The target was a VOC family protein from Sphingobacterium.

Target sequence: MIKLRIKTNDDREFKEAVKWFEVAFNSPAYITEPDYTCFTLGGYELALYPEKDEVLEKPRTNMAYVGVKDISTIFNRLISMGANVVQKPFVLGGQIMIARVRDPFGHILCLIDDPSYT

Starting binder sequence: SIYREELERLFVKYYSLIMHSSDPQKMFREFLRKGERIVRESGREELRQYYEPFVYILRRLANR

Modelled complex:
């Protein structure tokens, strides 16, 4: 499961970030572990956690994969919600489309639209 | 590039094989072996970034 850090020590700010994901992907969060707020999005799992301390590993761009339907609609919705374009929707191979955005929290979200996956 | 096209052809082939095989995990392992060879032979780091989503898509498909 990919884990994405939200840079905040404020519970309200963390809950707002969780809500952003719930609204963006029309999917409720769930909790199975004390420190992580989880999503299963089109068959991909990710978790959010707050940055509680200034304990940092080597800096890297965090990236997560998200399964979606109708990638153009989702892509445009994410942009309208404050995400930035990284890579517009394109055909990756076969009938599969992919796009990338940077979410408002600094992560790269790789959207995957696979019509054959149910 | 010719390497990107080769990866795309490999992906389309193994997507079908994983969907229809009695042993999808074996098909996924074969894809990984062949895809890793293409990326290594290219000597290009950007090709690995291009390859990565194919791996995630096929892994999910094989695990369904």
């Amino acid at each position: 499961m990919i884990k994405l850090r939200i840079k905040t020590n404020d519970d309200r700010e963390f809950k707002e970030a969780v809500k952003w994901f719930e609204v963006a992907f029309n999917s409720p969060a769930y909790i199975t572990e004390p420190d992580y707020t989880c999503f299963t999005l089109g068959g991909y799992e990710l978790a959010l956690y707050p940055e509680k301390d200034e304990v940092l590993e080597k800096p890297r761009t965090n990236m997560a994969y998200v399964g979606v339907k109708d990638i153009s609609t989702i892509f445009n919705r994410l942009i309208s919600m404050g995400a930035n374009v990284v890579q517009k929707p394109f055909v990756l191979g076969g009938q599969i489309m992919i796009a990338r955005v940077r979410d408002p929290f600094g992560h790269i979200l790789c959207l995957i639209d696979d019509p054959s996956y149910t | 590039s010719i390497y990107r096209e080769e990866l795309e052809r490999l992906f389309v082939k193994y997507y079908s094989l994983i969907m229809h095989s009695s042993d999808p995990q074996k098909m996924f392992r074969e894809f990984l072996r062949k895809g890793e060879r293409i990326v290594r032979e290219s000597g290009r780091e950007e090709l690995r970034q291009y390859y990565e989503p194919f791996v995630y898509i096929l892994r999910r498909l094989a695990n369904r």

All structures and changes in binding described here were computed predictions, not laboratory measurements.

Under the binder swaps Glu8Asp and Tyr50Gly, predicted binding was worse than for the starting design, which remained the incumbent. Glu8 in helix 1 and Tyr50 in helix 3 had each only grazed the target's Leu92, and the variant could not be placed reliably. Aspartate and glycine both tend to weaken helices, a possible cause, though neither swap could be blamed alone.

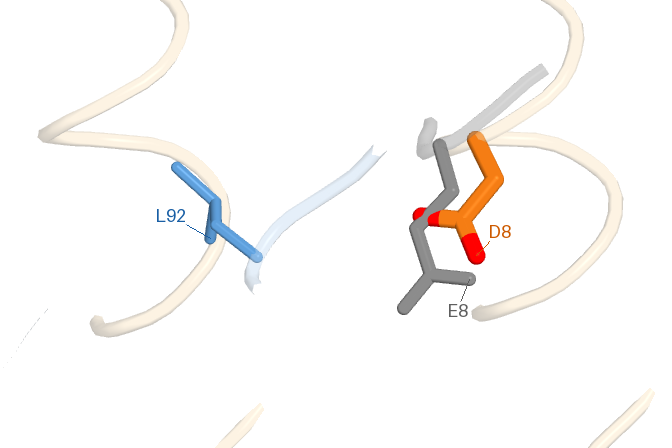
Glu8Asp beside target Leu92, with the old side chain in gray, the new one in orange and the target in blue. In every panel, a dashed line is a polar contact in that particular model; some don't hold up in repeat predictions, and the text doesn't count them.

Tyr15Asn was likely a large setback. In helix 1, Tyr15 had rested against the target's Ile96, Asp114 and Ser116 and hydrogen-bonded to Asp114. With asparagine, no dependable binding arrangement emerged. Its amide can form hydrogen bonds, but it probably lacked the reach and packing surface of the ring.

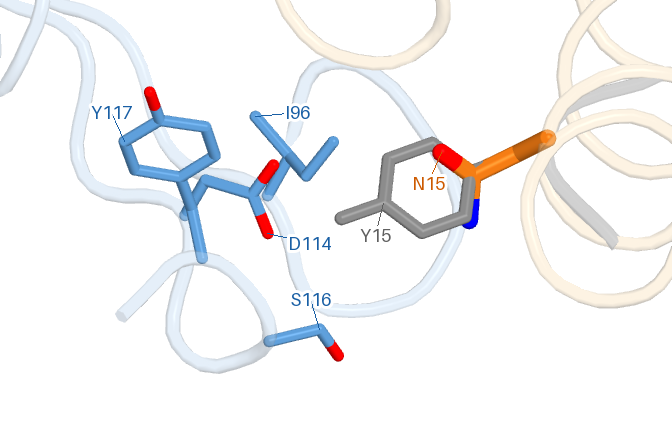
Tyr15Asn laid onto the earlier design's pose, with target Ile96, Asp114, Ser116 and Tyr117.

Tyr56Arg left the design a much weaker binder in the prediction. Tyr56, in helix 3, had lain against the target's Ile2 and Tyr65, whereas the variant's position on the target was uncertain. A flexible, charged side chain was presumably a poor match for that largely hydrophobic surface.

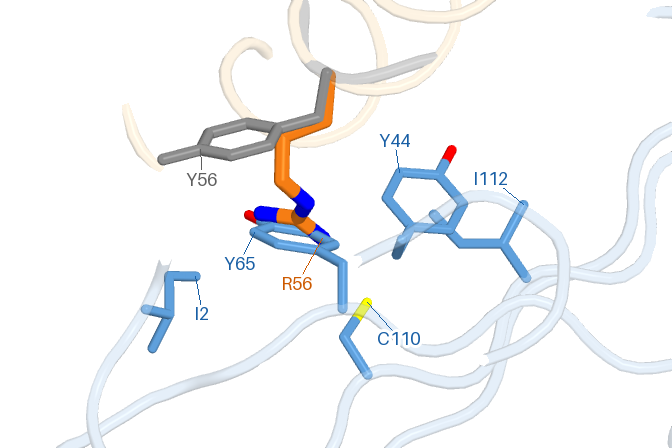
Tyr56Arg superimposed on the earlier design's pose, near target Ile2, Tyr44 and Tyr65.

Per the model, Arg60Gln with Leu61Trp probably lowered affinity. In helix 3, Arg60 had made a salt bridge to the target's Asp114, hydrogen-bonded to its Gly42 backbone and leaned on its Gly43, Tyr44 and Tyr117. The binder's Leu61 had made no lasting contact. The variant had no trustworthy pose, so the cause could have been the lost arginine, the added bulk or both.

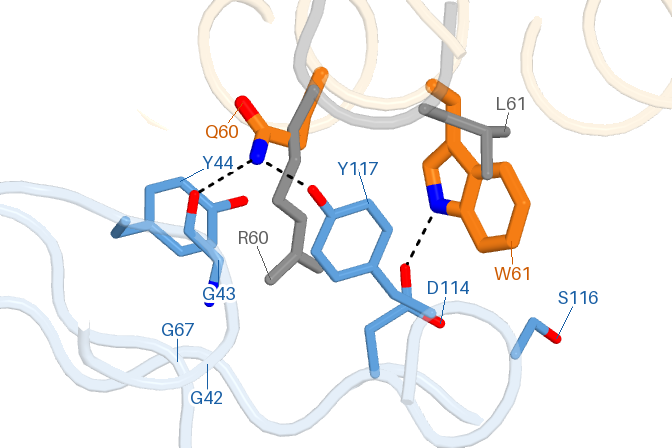
Arg60Gln and Leu61Trp, with target residues including Gly42, Gly43, Tyr44, Asp114 and Tyr117.

Under Arg9Lys, modelled binding was essentially unaffected, and the swap was not kept. Neither side chain engaged the target steadily from this helix 1 position, which probably explained the tolerance. A hydrogen bond appeared between the binder's Gln49 backbone and target Arg100, without evident benefit.

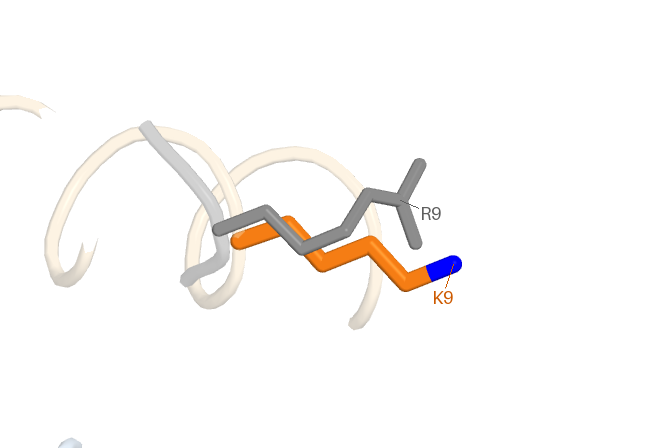
Arg9Lys, with no target residue near enough to be drawn.

Glu8Gln was likely an improvement, and this design became the incumbent. Where glutamate had only brushed the target's Leu92, glutamine hydrogen-bonded to its backbone. An amide can donate a hydrogen bond to a backbone carbonyl, as a charged carboxylate cannot, which may explain the gain.

Elsewhere, the binder's Tyr50 also bonded to that backbone, and its Leu61 met target Tyr117. Binder Arg60 moved its backbone bond from target Gly42 to Gly43 and lost its salt bridge, while binder Glu52 lost a hydrogen bond to target Tyr65.

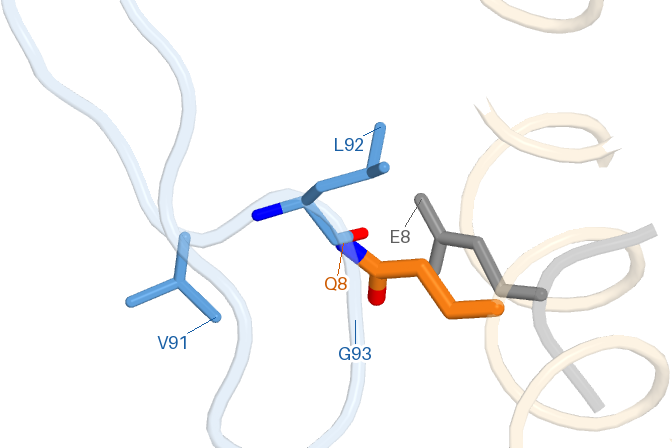
Glu8Gln alongside target Val91, Leu92 and Gly93.

Ile57Arg made for a far weaker predicted binder than the new incumbent. From helix 3, Ile57 had nestled against Ile96 and Ile112 on the target's strands, and the variant found no convincing placement. Burying a long, charged group against two aliphatic side chains was probably too costly.

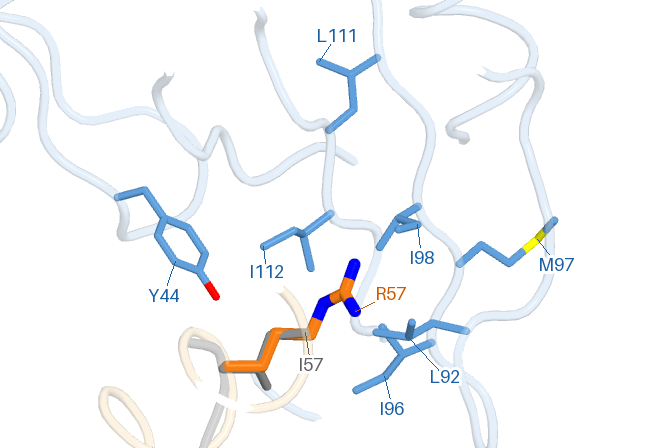
Ile57Arg laid onto the earlier design's pose, among target residues including Ile96, Ile98 and Ile112.

According to the model, Tyr56Val probably boosted affinity, and it joined Gln8 in the incumbent. By this stage Tyr56 had been lying against the target's Tyr44 and Tyr65, and valine kept both partners. The binder's Glu52 and Arg60 regained their hydrogen bonds to target Tyr65 and the Gly42 backbone, respectively. A compact hydrophobic group may have let helix 3 settle more comfortably.

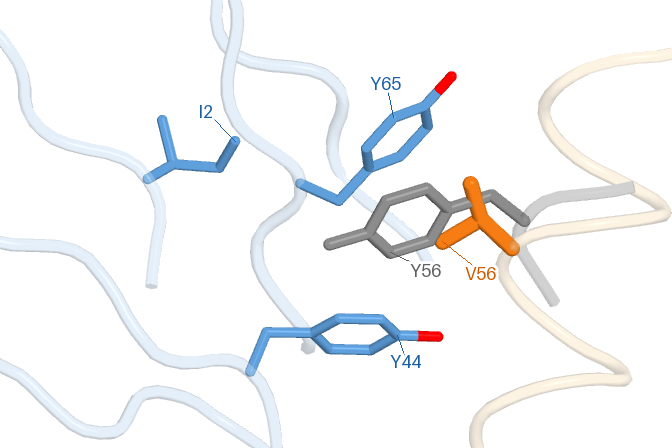
Tyr56Val with target Ile2, Tyr44 and Tyr65.

With Tyr15Ile and Arg60Tyr together, computed binding was worse. Ile15 only skimmed the target's Gly93 and Ile96 and offered no hydrogen bond to its Asp114. Tyr60 preserved the packing against target Gly43, Tyr44 and Tyr117, but not arginine's bonds to Gly42 and Tyr44. The binder's Val12 and Pro53 picked up contacts with target Gly93 and Tyr65, while its Val56 left target Tyr44. Lost hydrogen bonds at either swapped position could have been responsible.

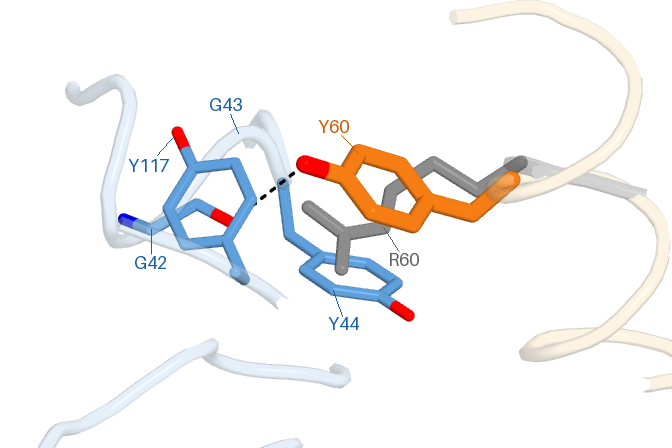
Arg60Tyr facing target Gly42, Gly43, Tyr44 and Tyr117.

Arg60Lys was likely a wash, so the incumbent kept arginine. Lysine lay against the same target residues, Gly43, Tyr44 and Tyr117, and hydrogen-bonded to the Gly43 backbone and Tyr117 in place of Gly42 and Tyr44. This part of the target seemed to offer a long, polar side chain interchangeable partners.

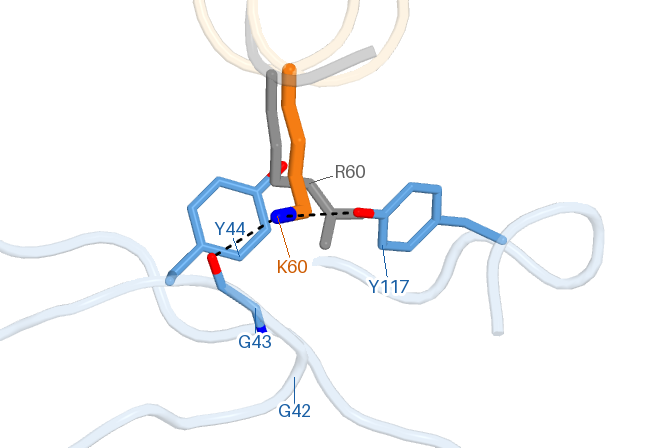
Arg60Lys beside target Gly42, Gly43, Tyr44 and Tyr117.

Arg60Gln on its own left an about equally good binder in the prediction, and the incumbent stood. Glutamine made the same hydrogen bonds as lysine and touched the target's Tyr44 and Tyr117, so positive charge appeared dispensable. That cast suspicion on Leu61Trp in the earlier pair, although the two designs were built on different incumbents.

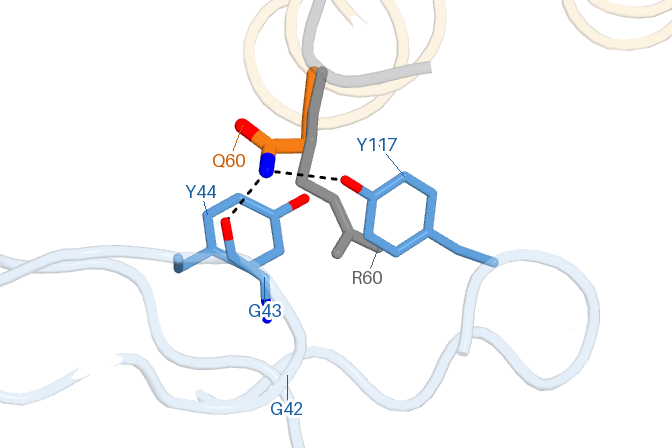
Arg60Gln with target Gly42, Gly43, Tyr44 and Tyr117.

Per the model, Tyr15Leu probably lowered affinity sharply. Leucine held on to the target's Ile96 but lost its Asp114 and Ser116, including the hydrogen bond. Binder Val12 gained contact with target Gly93, and binder Pro53 parted from target Leu92. Taken with the asparagine result, this suggested that position 15 needed both a packing surface and a polar group with enough reach.

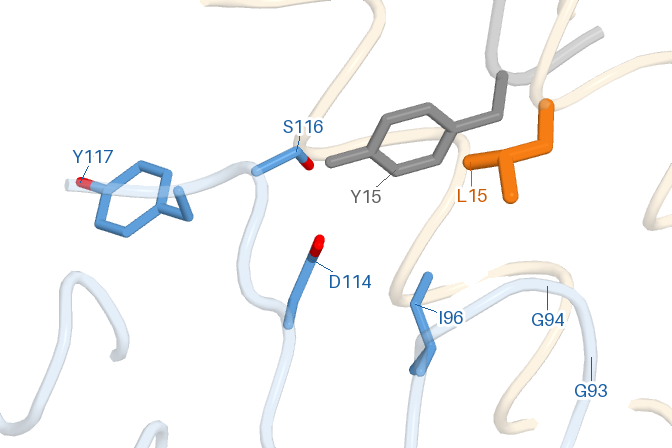
Tyr15Leu near target Gly93, Ile96, Asp114 and Ser116.

Under Tyr50Arg and Arg60Gly, predicted binding was far worse. Tyr50 had pressed against the target's Leu92, whereas Arg50 scarcely reached that residue or the nearby Phe90. Gly60 retained none of arginine's steady contacts. Binder Tyr15 added a hydrogen bond to target Ser116, but binder Glu52 lost its bond to target Tyr65. Both swaps reduced packing, and glycine may also have loosened the helix, so their shares were unclear.

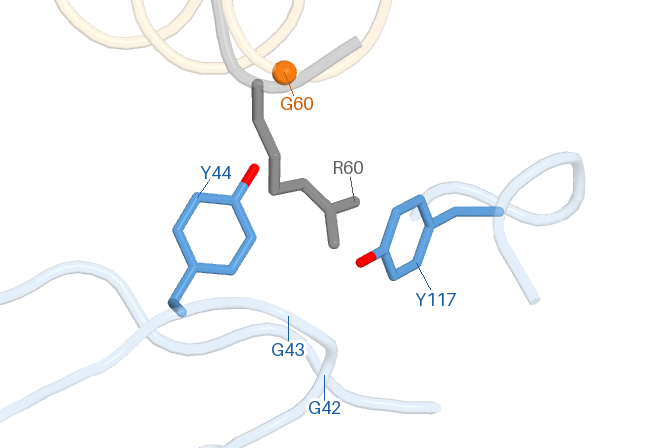
Arg60Gly opposite target Gly42, Gly43, Tyr44 and Tyr117.

Val56Leu was likely a major setback. Leucine touched the target's Tyr44 and Tyr65 just as valine had, so the contacts did not explain the result. Branching and shape may have mattered, but size alone was a poor explanation, since the larger tyrosine had been accommodated here.

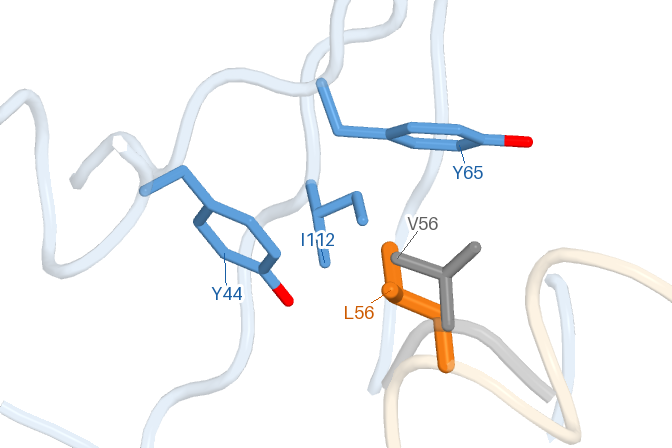
Val56Leu with target Tyr44, Tyr65 and Ile112.

Gln8Phe with Glu52Trp left a design expected to bind much more weakly. Phe8 sat against the target's Gly93 instead of bonding to its Leu92 backbone, and Trp52, in helix 3, lay on target Tyr65 without glutamate's hydrogen bond. The binder's Phe11 also lost touch with target Gly93. Aromatic bulk apparently failed to make up for the polar contacts, though neither swap was tested alone.

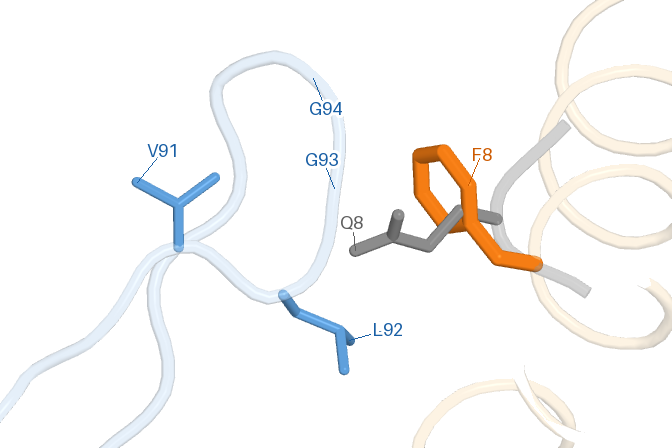
Gln8Phe next to target Val91, Leu92, Gly93 and Gly94.

In the model, Arg60Pro probably cut affinity by a wide margin. Arginine's contacts with the target's Gly42, Gly43, Tyr44 and Tyr117 vanished, and proline formed no stable replacements. Lacking a backbone amide hydrogen, it may also have distorted the end of helix 3.

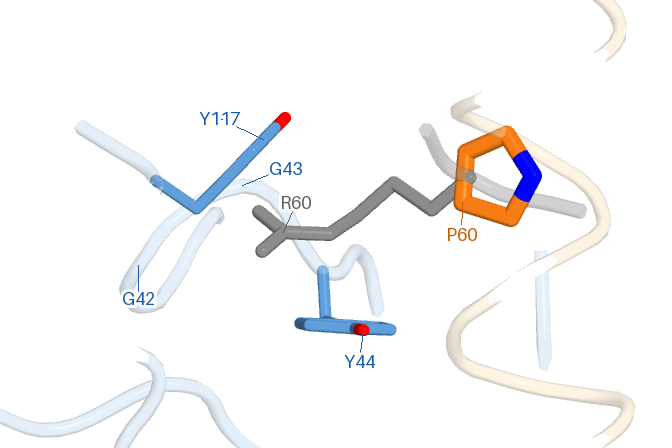
Arg60Pro near target Gly42, Gly43, Tyr44 and Tyr117.

Under Tyr15His and Phe54Met, predicted binding was far better, and both swaps entered the incumbent. His15 stayed against the target's Ile96 and hydrogen-bonded to both Asp114 and Ser116, where tyrosine had bonded only to Asp114. Met54, in helix 3, took over phenylalanine's contact with target Leu92. The binder's Phe11 and Val12 gained contacts with target Leu92 and Gly93, respectively, and its Gln49 bonded to target Gln87, while its Glu52 lost the bond to target Tyr65.

Histidine's ring nitrogens may have suited the polar pair, and flexible methionine may have fitted better around the leucine. Because the swaps came together, neither could take the credit alone.

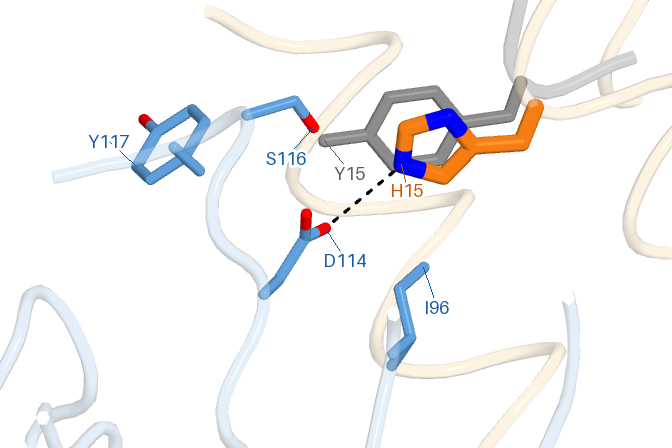
Tyr15His with target Ile96, Asp114, Ser116 and Tyr117.

That design was the best overall, carrying Glu8Gln, Tyr15His, Phe54Met and Tyr56Val. It was predicted to bind far better than the start, with a confidently modelled interface.

Final binder sequence: SIYREELQRLFVKYHSLIMHSSDPQKMFREFLRKGERIVRESGREELRQYYEPMVVILRRLANR

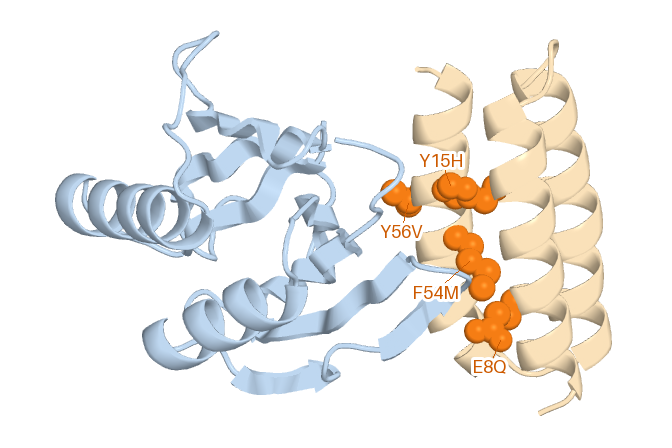
The whole final complex, with the target in pale blue, the binder in pale orange and side chains that differ from the start as orange spheres.

Overall, the predictions favored a binder that covered the target's strand residues Leu92, Ile96, Ile98 and Ile112 with hydrophobic side chains, supplied here by Phe11, Tyr50, Pro53, Met54 and Ile57. At binder position 56, facing target Tyr44 and Tyr65, they preferred valine to tyrosine and strongly disfavored leucine. Arginine was a residue to avoid at both 56 and 57.

Around that core, they favored well-placed hydrogen bonds. Binder position 8 did best with glutamine, which reached the target's Leu92 backbone. Position 15 called for a ring able to lie on target Ile96 and bond to Asp114, either tyrosine or, in the best design, histidine alongside Met54, while asparagine and leucine fared badly. Position 60 accepted arginine, lysine or glutamine, all long and polar enough to engage the target's Gly42–Gly43 loop, Tyr44 and Tyr117. The predictions argued against proline there and, less certainly because the swaps were paired, against glycine in helix 3 and bulky aromatics at binder positions 8, 52 and 61.